# Substitutions in a minibinder against a DprA winged helix domain

A phenylalanine on one of the target's helices sits amid the binding site, with a second phenylalanine a turn away and serines, glutamates and a lysine around them. The target is a DprA winged helix domain-containing protein from an Acidobacteriota bacterium, possibly just one domain of it. All structures and outcomes here are computed, and none has been tested by experiment.

Target sequence: MRLALTPETGAESPGAQTASLFQEPSLSPHEKKIYKVLKADEAMHLDEIIEKLELELSSSEIFAAMFELELAGKVKQRPGKNFVRSFSLTCF

Starting minibinder, 75 residues: PSPRELRAMAARILEVGLAVVRRGGSPELNREFIRLEMEAYDVVEQLPPRQKREVMALFVRAIREAMAEAARRRQ

Predicted complex (target, then binder):
């Protein structure tokens, strides 16, 4: 039995960057749930989005995911916290 | 809002979010967190397009950090 040694290269790799899947090109599971609730041609108010998903996602998960969807160009915010699906990745 | 005010808002979101996680929440604390998150959307809506993306990322980081603390405490 070893002295609990796993001699590896010293510090983390030089680019010690996250291998995070958070910034994937595809939608996260939470983002997919929100995206499915949204309509393609009709805006939905944030309150309704929260209401429809409150049994599945916490409000914090919804707030974070909605910002992330907007950053990815998948959702567009309309005045008054209304949101609609974006049809095109070129929607900026 | 100035960049300083926007950073302060992100810090406030994180502070309240962590308080909810660490203290188990309360009606008042939960309501305040939701209010701050809703206000974040109002603030972002008013920003110039270039600034919107940076600020959304800042606010997401704050919310996600609080959520990460919650996940660690469930471990």
């Amino acid at each position: 039995m070893r002295l609990a040694l796993t001699p590896e290269t010293g510090a983390e790799s030089p680019g010690a960057q996250t291998a995070s899947l958070f910034q994937e090109p595809s939608l996260s599971p939470h983002e997919k749930k929100i995206y499915k609730v949204l309509k393609a041609d009709e805006a939905m108010h944030l309150d309704e989005i929260i209401e429809k998903l409150e049994l599945e996602l916490s409000s914090s998960e919804i707030f974070a995911a909605m910002f992330e969807l907007e950053l990815a160009g998948k959702v567009k915010q309309r005045p008054g916290k209304n949101f609609v699906r974006s049809f095109s990745l070129t929607c900026f | 809002p100035s960049p300083r005010e926007l950073r302060a808002m992100a810090a406030r979101i994180l502070e309240v979010g962590l308080a909810v996680v660490r203290r188990g929440g309360s009606p008042e604390l939960n309501r305040e967190f939701i209010r701050l998150e809703m206000e974040a959307y109002d603030v972002v809506e008013q920003l110039p397009p270039r600034q919107k993306r940076e600020v959304m990322a800042l606010f997401v980081r704050a919310i996600r950090e609080a959520m990460a603390e919650a996940a660690r405490r469930r471990q």

The binder meets the target's F67 and F63 with its second and third helices. Substitutions always refer to the binder. Each candidate is built on and compared with the reference, the best design so far, which is initially the starting sequence.

## I34E

Binder I34, in helix 2, rests against target F63. Glutamate here is predicted to be strongly deleterious. The complex is too uncertain to show new contacts, but a charge is probably a poor replacement for hydrocarbon beside an aromatic ring.

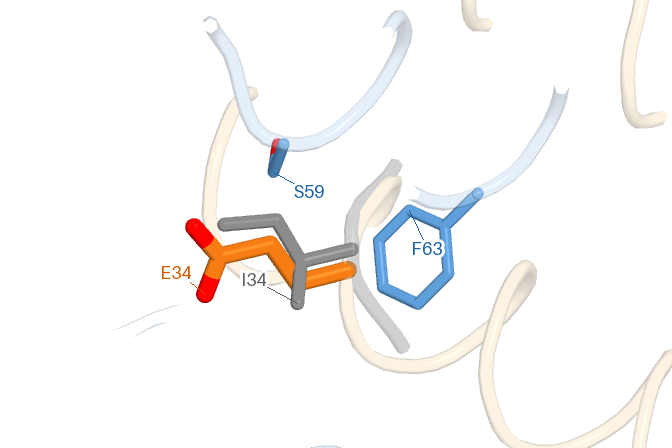
I34E overlaid on the reference pose near target S59 and F63, with the old side chain gray, the new one orange and target residues blue, as in all close-ups. The close-ups each come from a single predicted structure, whose polar contacts are dashed; some don't hold up in repeat predictions, and the text doesn't count them.

## I34L, Y41N and R64N

Binder I34 touches target F63, while R64 in helix 3 contacts A64 and forms a salt bridge with E68. Binder Y41, in helix 2, lies among target L46, F63, M66, F67, K81 and F83 and hydrogen bonds to the F63 and F67 backbone. Predicted binding is much weaker, with no reliable placement. Losing the large ring is a plausible cause, though the three changes cannot be separated.

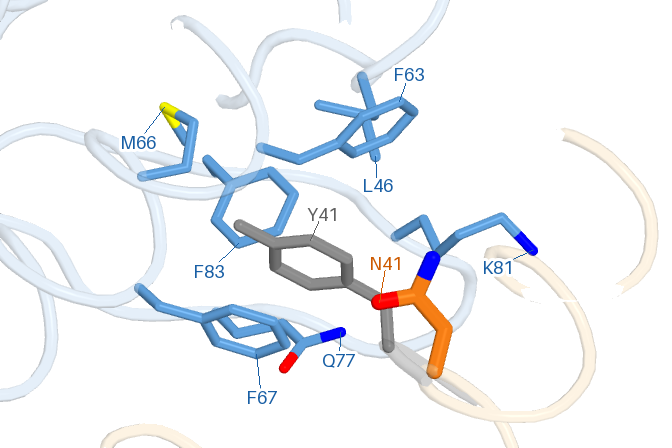
Y41N overlaid on the reference pose among target L46, F63, M66, F67, K81 and F83.

## I63F

In helix 3, binder I63 lies against target S60 and A64. Phenylalanine is expected to hurt. Its contacts are unresolved, but these small residues may bring the target helix too close to accommodate a ring.

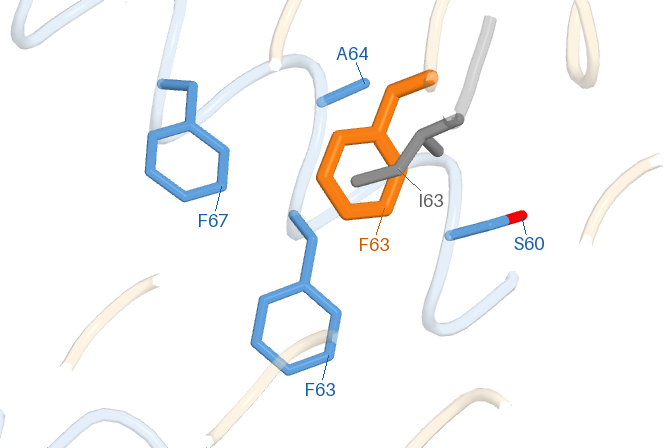
I63F beside target S60, F63, A64 and F67.

## A40L, Y41L and E45M

Along helix 2, binder A40 touches target F67, Y41 fills its largely hydrophobic pocket, and E45 meets P79 and hydrogen bonds to the G80 backbone. The combination is predicted to be deleterious. No dependable complex emerges; added greasiness may not compensate for the lost ring and polar groups.

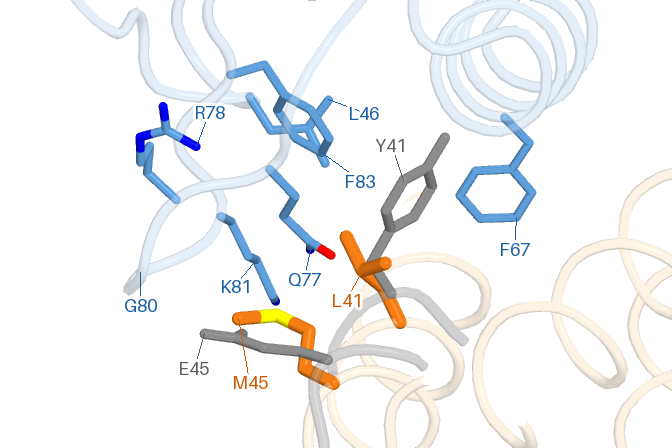
Y41L and E45M near target L46, F67, G80, K81 and F83.

## A40W and E45F

Aromatic rings replace binder A40, next to target F67, and E45, next to P79 and G80. Together they are expected to hurt badly. Crowding is conceivable, especially where tryptophan replaces alanine, but the model is too uncertain to show it.

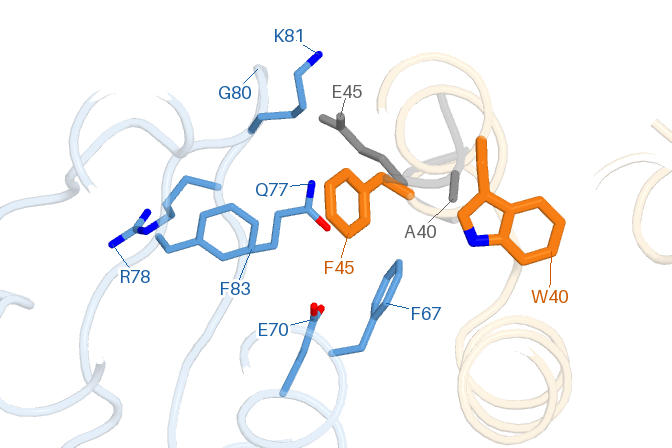
E45F and A40W overlaid on the reference pose near target F67, E70, Q77, G80 and K81.

## F59Y

Binder F59, in helix 3, leans on target F67. Adding a hydroxyl makes predicted binding far weaker and leaves the docking unclear. The ring tip may occupy a tight, nonpolar space with no hydrogen bonding partner.

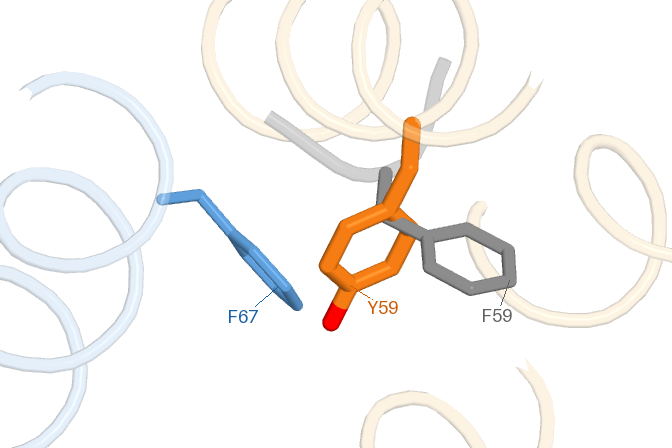
F59Y overlaid on the reference pose beside target F67.

## Y41R and F59Q

Binder Y41 and F59 both contact target F67, with Y41 also reaching L46, F63 and their neighbors. Replacing both is predicted to be highly deleterious. No trustworthy contacts can be read, but flexible polar chains would likely cover this hydrophobic surface poorly.

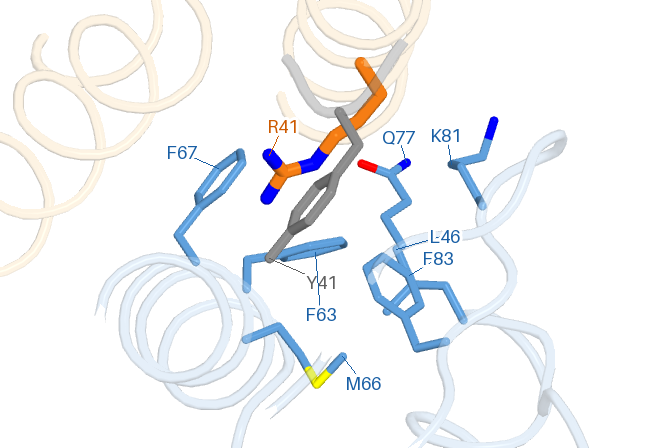
Y41R overlaid on the reference pose among target L46, F63, F67, K81 and F83.

## M56R

Binder M56, in helix 3, spans target F67, E70 and L71. Arginine is expected to hurt considerably. Although it could in principle pair with E70, no convincing arrangement appears. Its broad guanidinium group may fit poorly between F67 and L71.

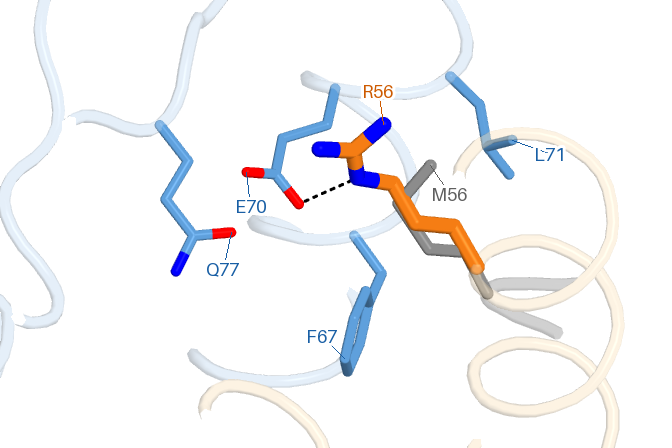
M56R near target F67, E70, L71 and Q77.

## E37D and R64N

Binder E37, in helix 2, hydrogen bonds to target S60 and touches F63, while R64 pairs with E68. With both shortened, predicted binding is much weaker. The interface is unresolved. Aspartate and asparagine have less reach and favor helices less, and either effect could contribute.

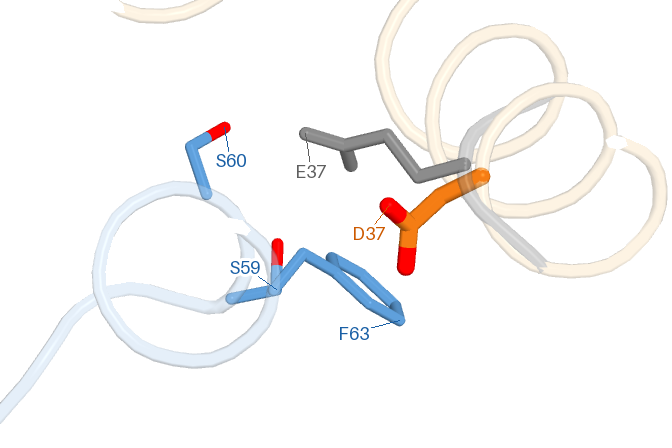
E37D overlaid on the reference pose near target S59, S60 and F63.

## E45D and V60Q

Binder E45 reaches target P79 and G80, and V60 in helix 3 sits against F67 and E68. This pair is predicted to be strongly deleterious, and its placement is doubtful. A polar amide beside F67 is a possible liability, as is the shorter acid.

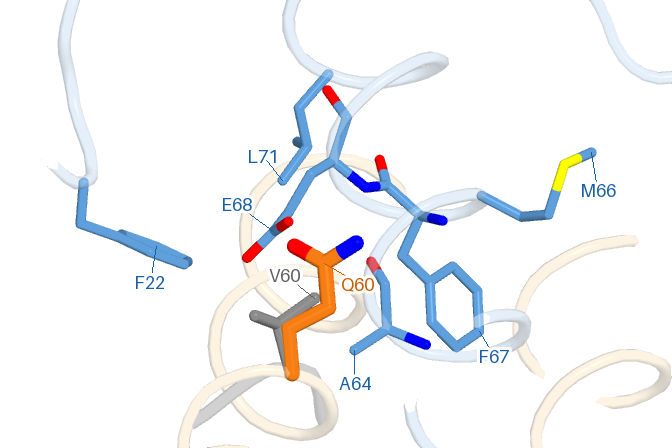
V60Q overlaid on the reference pose near target A64, F67, E68 and L71.

## I34M, M56A and V60T

Binder I34 covers target F63, while M56 and V60 flank F67. The three substitutions are expected to hurt severely. Without a credible complex the cause stays open, though alanine and threonine both reduce the hydrocarbon available to F67.

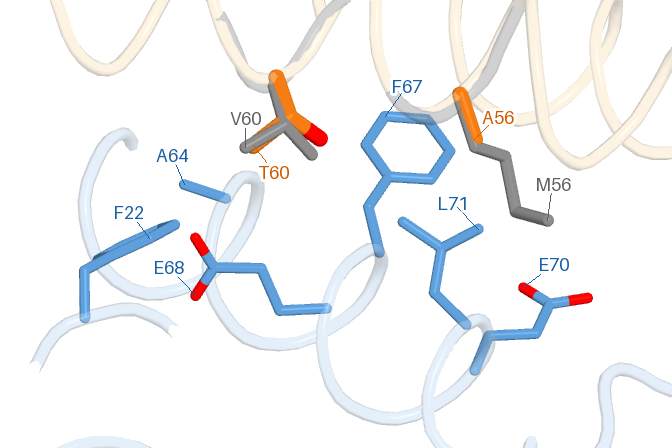
V60T and M56A overlaid on the reference pose near target F67, E68, E70 and L71.

## F33N

Binder F33, in helix 2, only grazes target S60. Asparagine is predicted to be beneficial, and this candidate becomes the reference. N33 hydrogen bonds to S60, and binder K52 gains a hydrogen bond to target Q77. Meanwhile, binder A40 leaves F67 and Y41 loses its backbone hydrogen bonds. The gain may reflect the new serine contact or this wider resettling.

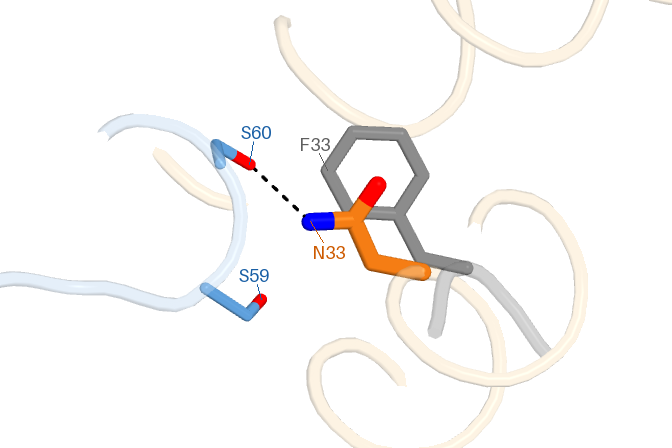
F33N beside target S59 and S60.

## N33F, E37M and M56K

Binder N33 hydrogen bonds to target S60, E37 bonds to S59 and S60 and touches F63, and M56 lies across F67, E70 and L71. Predicted binding is stronger, so all three substitutions enter the reference.

The restored F33 now contacts target S59, S60 and F63, and M37 bridges F63 and F67. K56 keeps methionine's neighbors and adds a salt bridge to E70. Binder N30 and Y41 gain hydrogen bonds to S59 and E70 respectively, and I34 gains contact with F63, while the E45–P79 and K52–Q77 contacts disappear.

Methionine plausibly suits the two rings better than an acid does. Lysine is slimmer at its tip than arginine, which may explain the contrast with M56R, but the surrounding sequence also differs and no single change can take the credit.

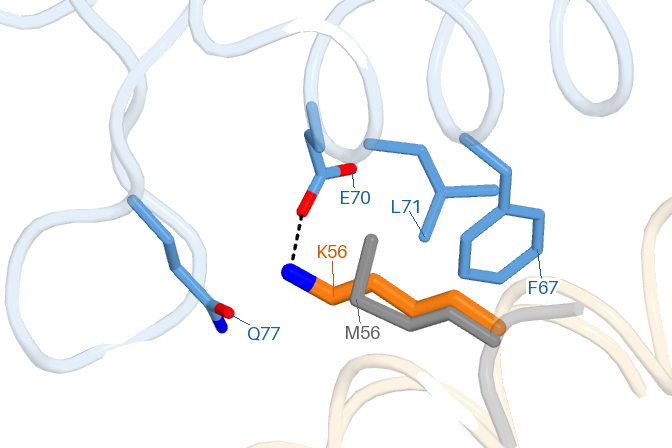
M56K, with the old binder overlaid on the new pose, near target F67, E70, L71 and Q77.

## F33Y and R64Q

Binder F33 lies over target S59, S60 and F63, and R64 pairs with E68. The changes are predicted to be neutral, so the reference stands. Y33 keeps the same neighbors and Q64 hydrogen bonds to E68, although binder I34 loses touch with S59. Both replacements seem to preserve their predecessors' roles.

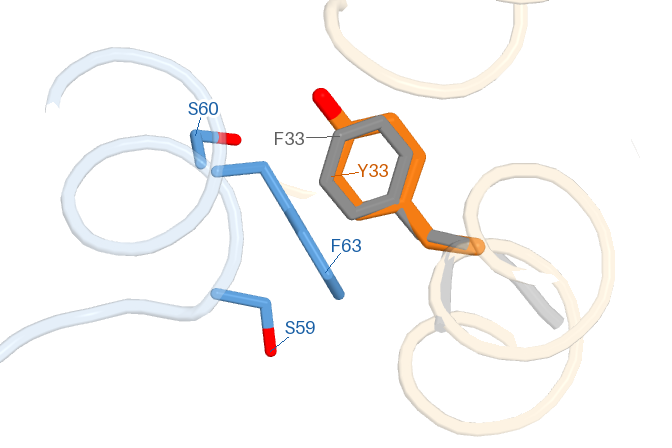
F33Y against target S59, S60 and F63.

## N30D, I34E and V60A

In helix 2, binder N30 hydrogen bonds to target S59 and I34 contacts I50, S59 and F63. Binder V60 touches F67 and E68. Predicted binding is far weaker. D30 scarcely reaches S59, E34 retains only I50 and approaches the like charge of target D47, and A60 keeps only F67. Repulsion and thinner packing probably both contribute.

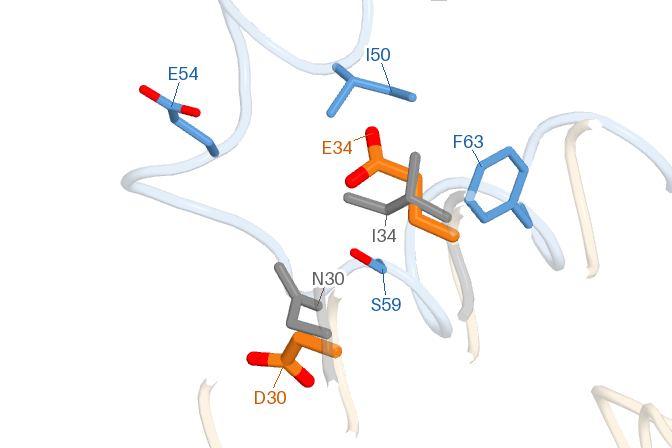
I34E and N30D near target I50, E54, S59 and F63.

## V20A and V44M

In the reference, neither binder V20 in helix 1 nor V44 in helix 2 has a persistent target contact. The pair is expected to help and is carried forward. A20 remains off the interface, whereas M44 reaches target F67. Extra coverage of that ring is the likelier explanation, though an indirect effect of V20A is possible.

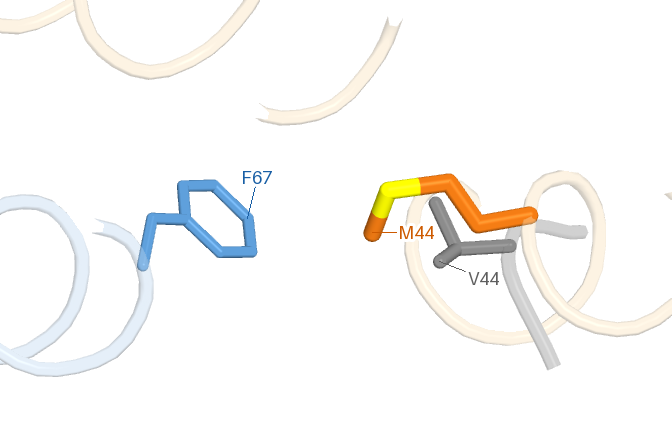
V44M beside target F67.

## I34E, L58I and V60A

Binder I34 contacts target I50, S59 and F63, and V60 contacts A64, F67 and E68. L58, in helix 3, has no lasting target partner. This candidate is predicted to be deleterious. E34 trades its packing for a hydrogen bond to S59, which binder N30 no longer makes. A60 touches only F67, and I58 stays uninvolved. The exchanged hydrogen bond apparently cannot offset the lost packing.

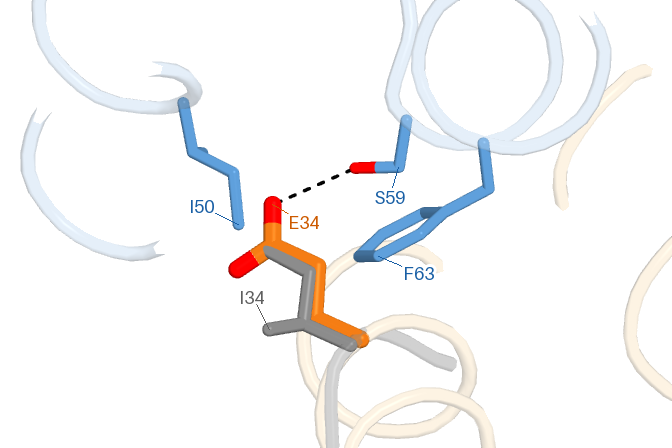
I34E near target I50, S59 and F63.

## G17Q and M37W

Binder G17, in helix 1, just brushes target S60, while M37 bridges F63 and F67. The substitutions are expected to hurt greatly. Q17 remains marginal, and W37 contacts L46, I50, S59, I62 and F63 but no longer F67. Binder F33 and F59 gain F63 and Y41 gains Q77, yet I34 loses I50 and F63, and Y41 loses F63. The indole seems to displace well-fitted neighbors, though glutamine could share the blame.

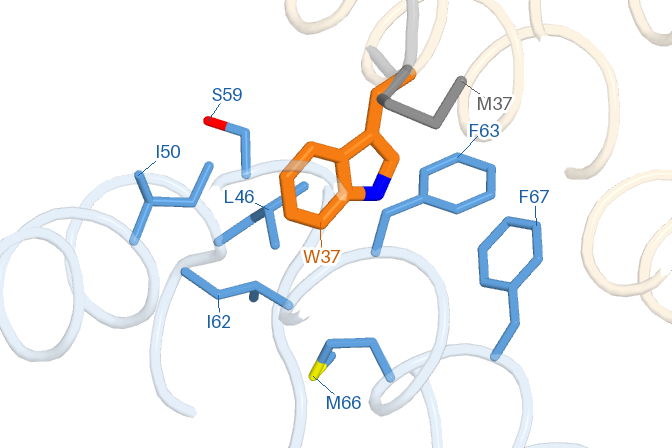
M37W among target L46, I50, S59, I62, F63, M66 and F67.

## The resulting design

The best design is the V20A and V44M candidate. It differs from the start by V20A, E37M, V44M and M56K, with position 33 back to phenylalanine. Its predicted binding is much stronger than the starting design's, and its interface is modelled with confidence.

Final sequence: PSPRELRAMAARILEVGLAAVRRGGSPELNREFIRLMMEAYDVMEQLPPRQKREVKALFVRAIREAMAEAARRRQ

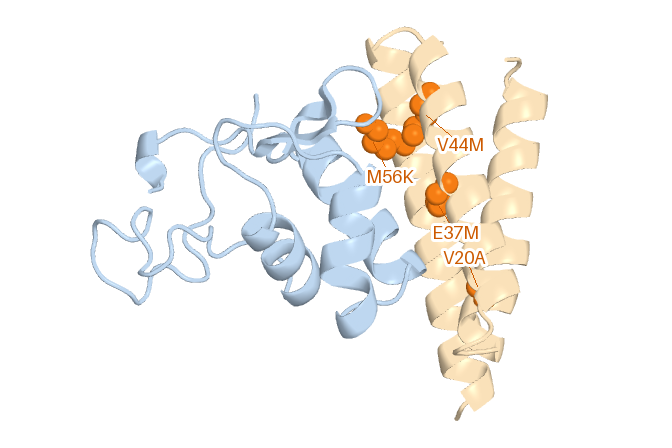
The final complex, with the target pale blue, the binder pale orange and side chains that differ from the start shown as orange spheres.

## What the target wants

The predictions favor closely fitted hydrophobic coverage of target F67 and F63. On binder helix 2, that means isoleucine at 34, flexible methionines at 37 and 44, and tyrosine at 41, reaching toward L46 and F83. On helix 3, it means phenylalanine at 59 and compact branched residues at 60 and 63. Support is most direct for I34, F59 and I63, each changed alone; the other preferences come from combined substitutions.

Polar partners are favored around the rim: binder N30 with target S59, D42 with K81, K56 and the Y41 hydroxyl with E70, and R64 with E68. Position 33 accepts asparagine or an aromatic ring depending on context, and glutamine appears tolerable at 64.

The predictions disfavor glutamate at 34, arginine at 56, tyrosine at 59 and phenylalanine at 63. Every candidate that replaces Y41 or V60, or puts tryptophan at 37 or 40, also has weaker predicted binding, although always alongside other changes.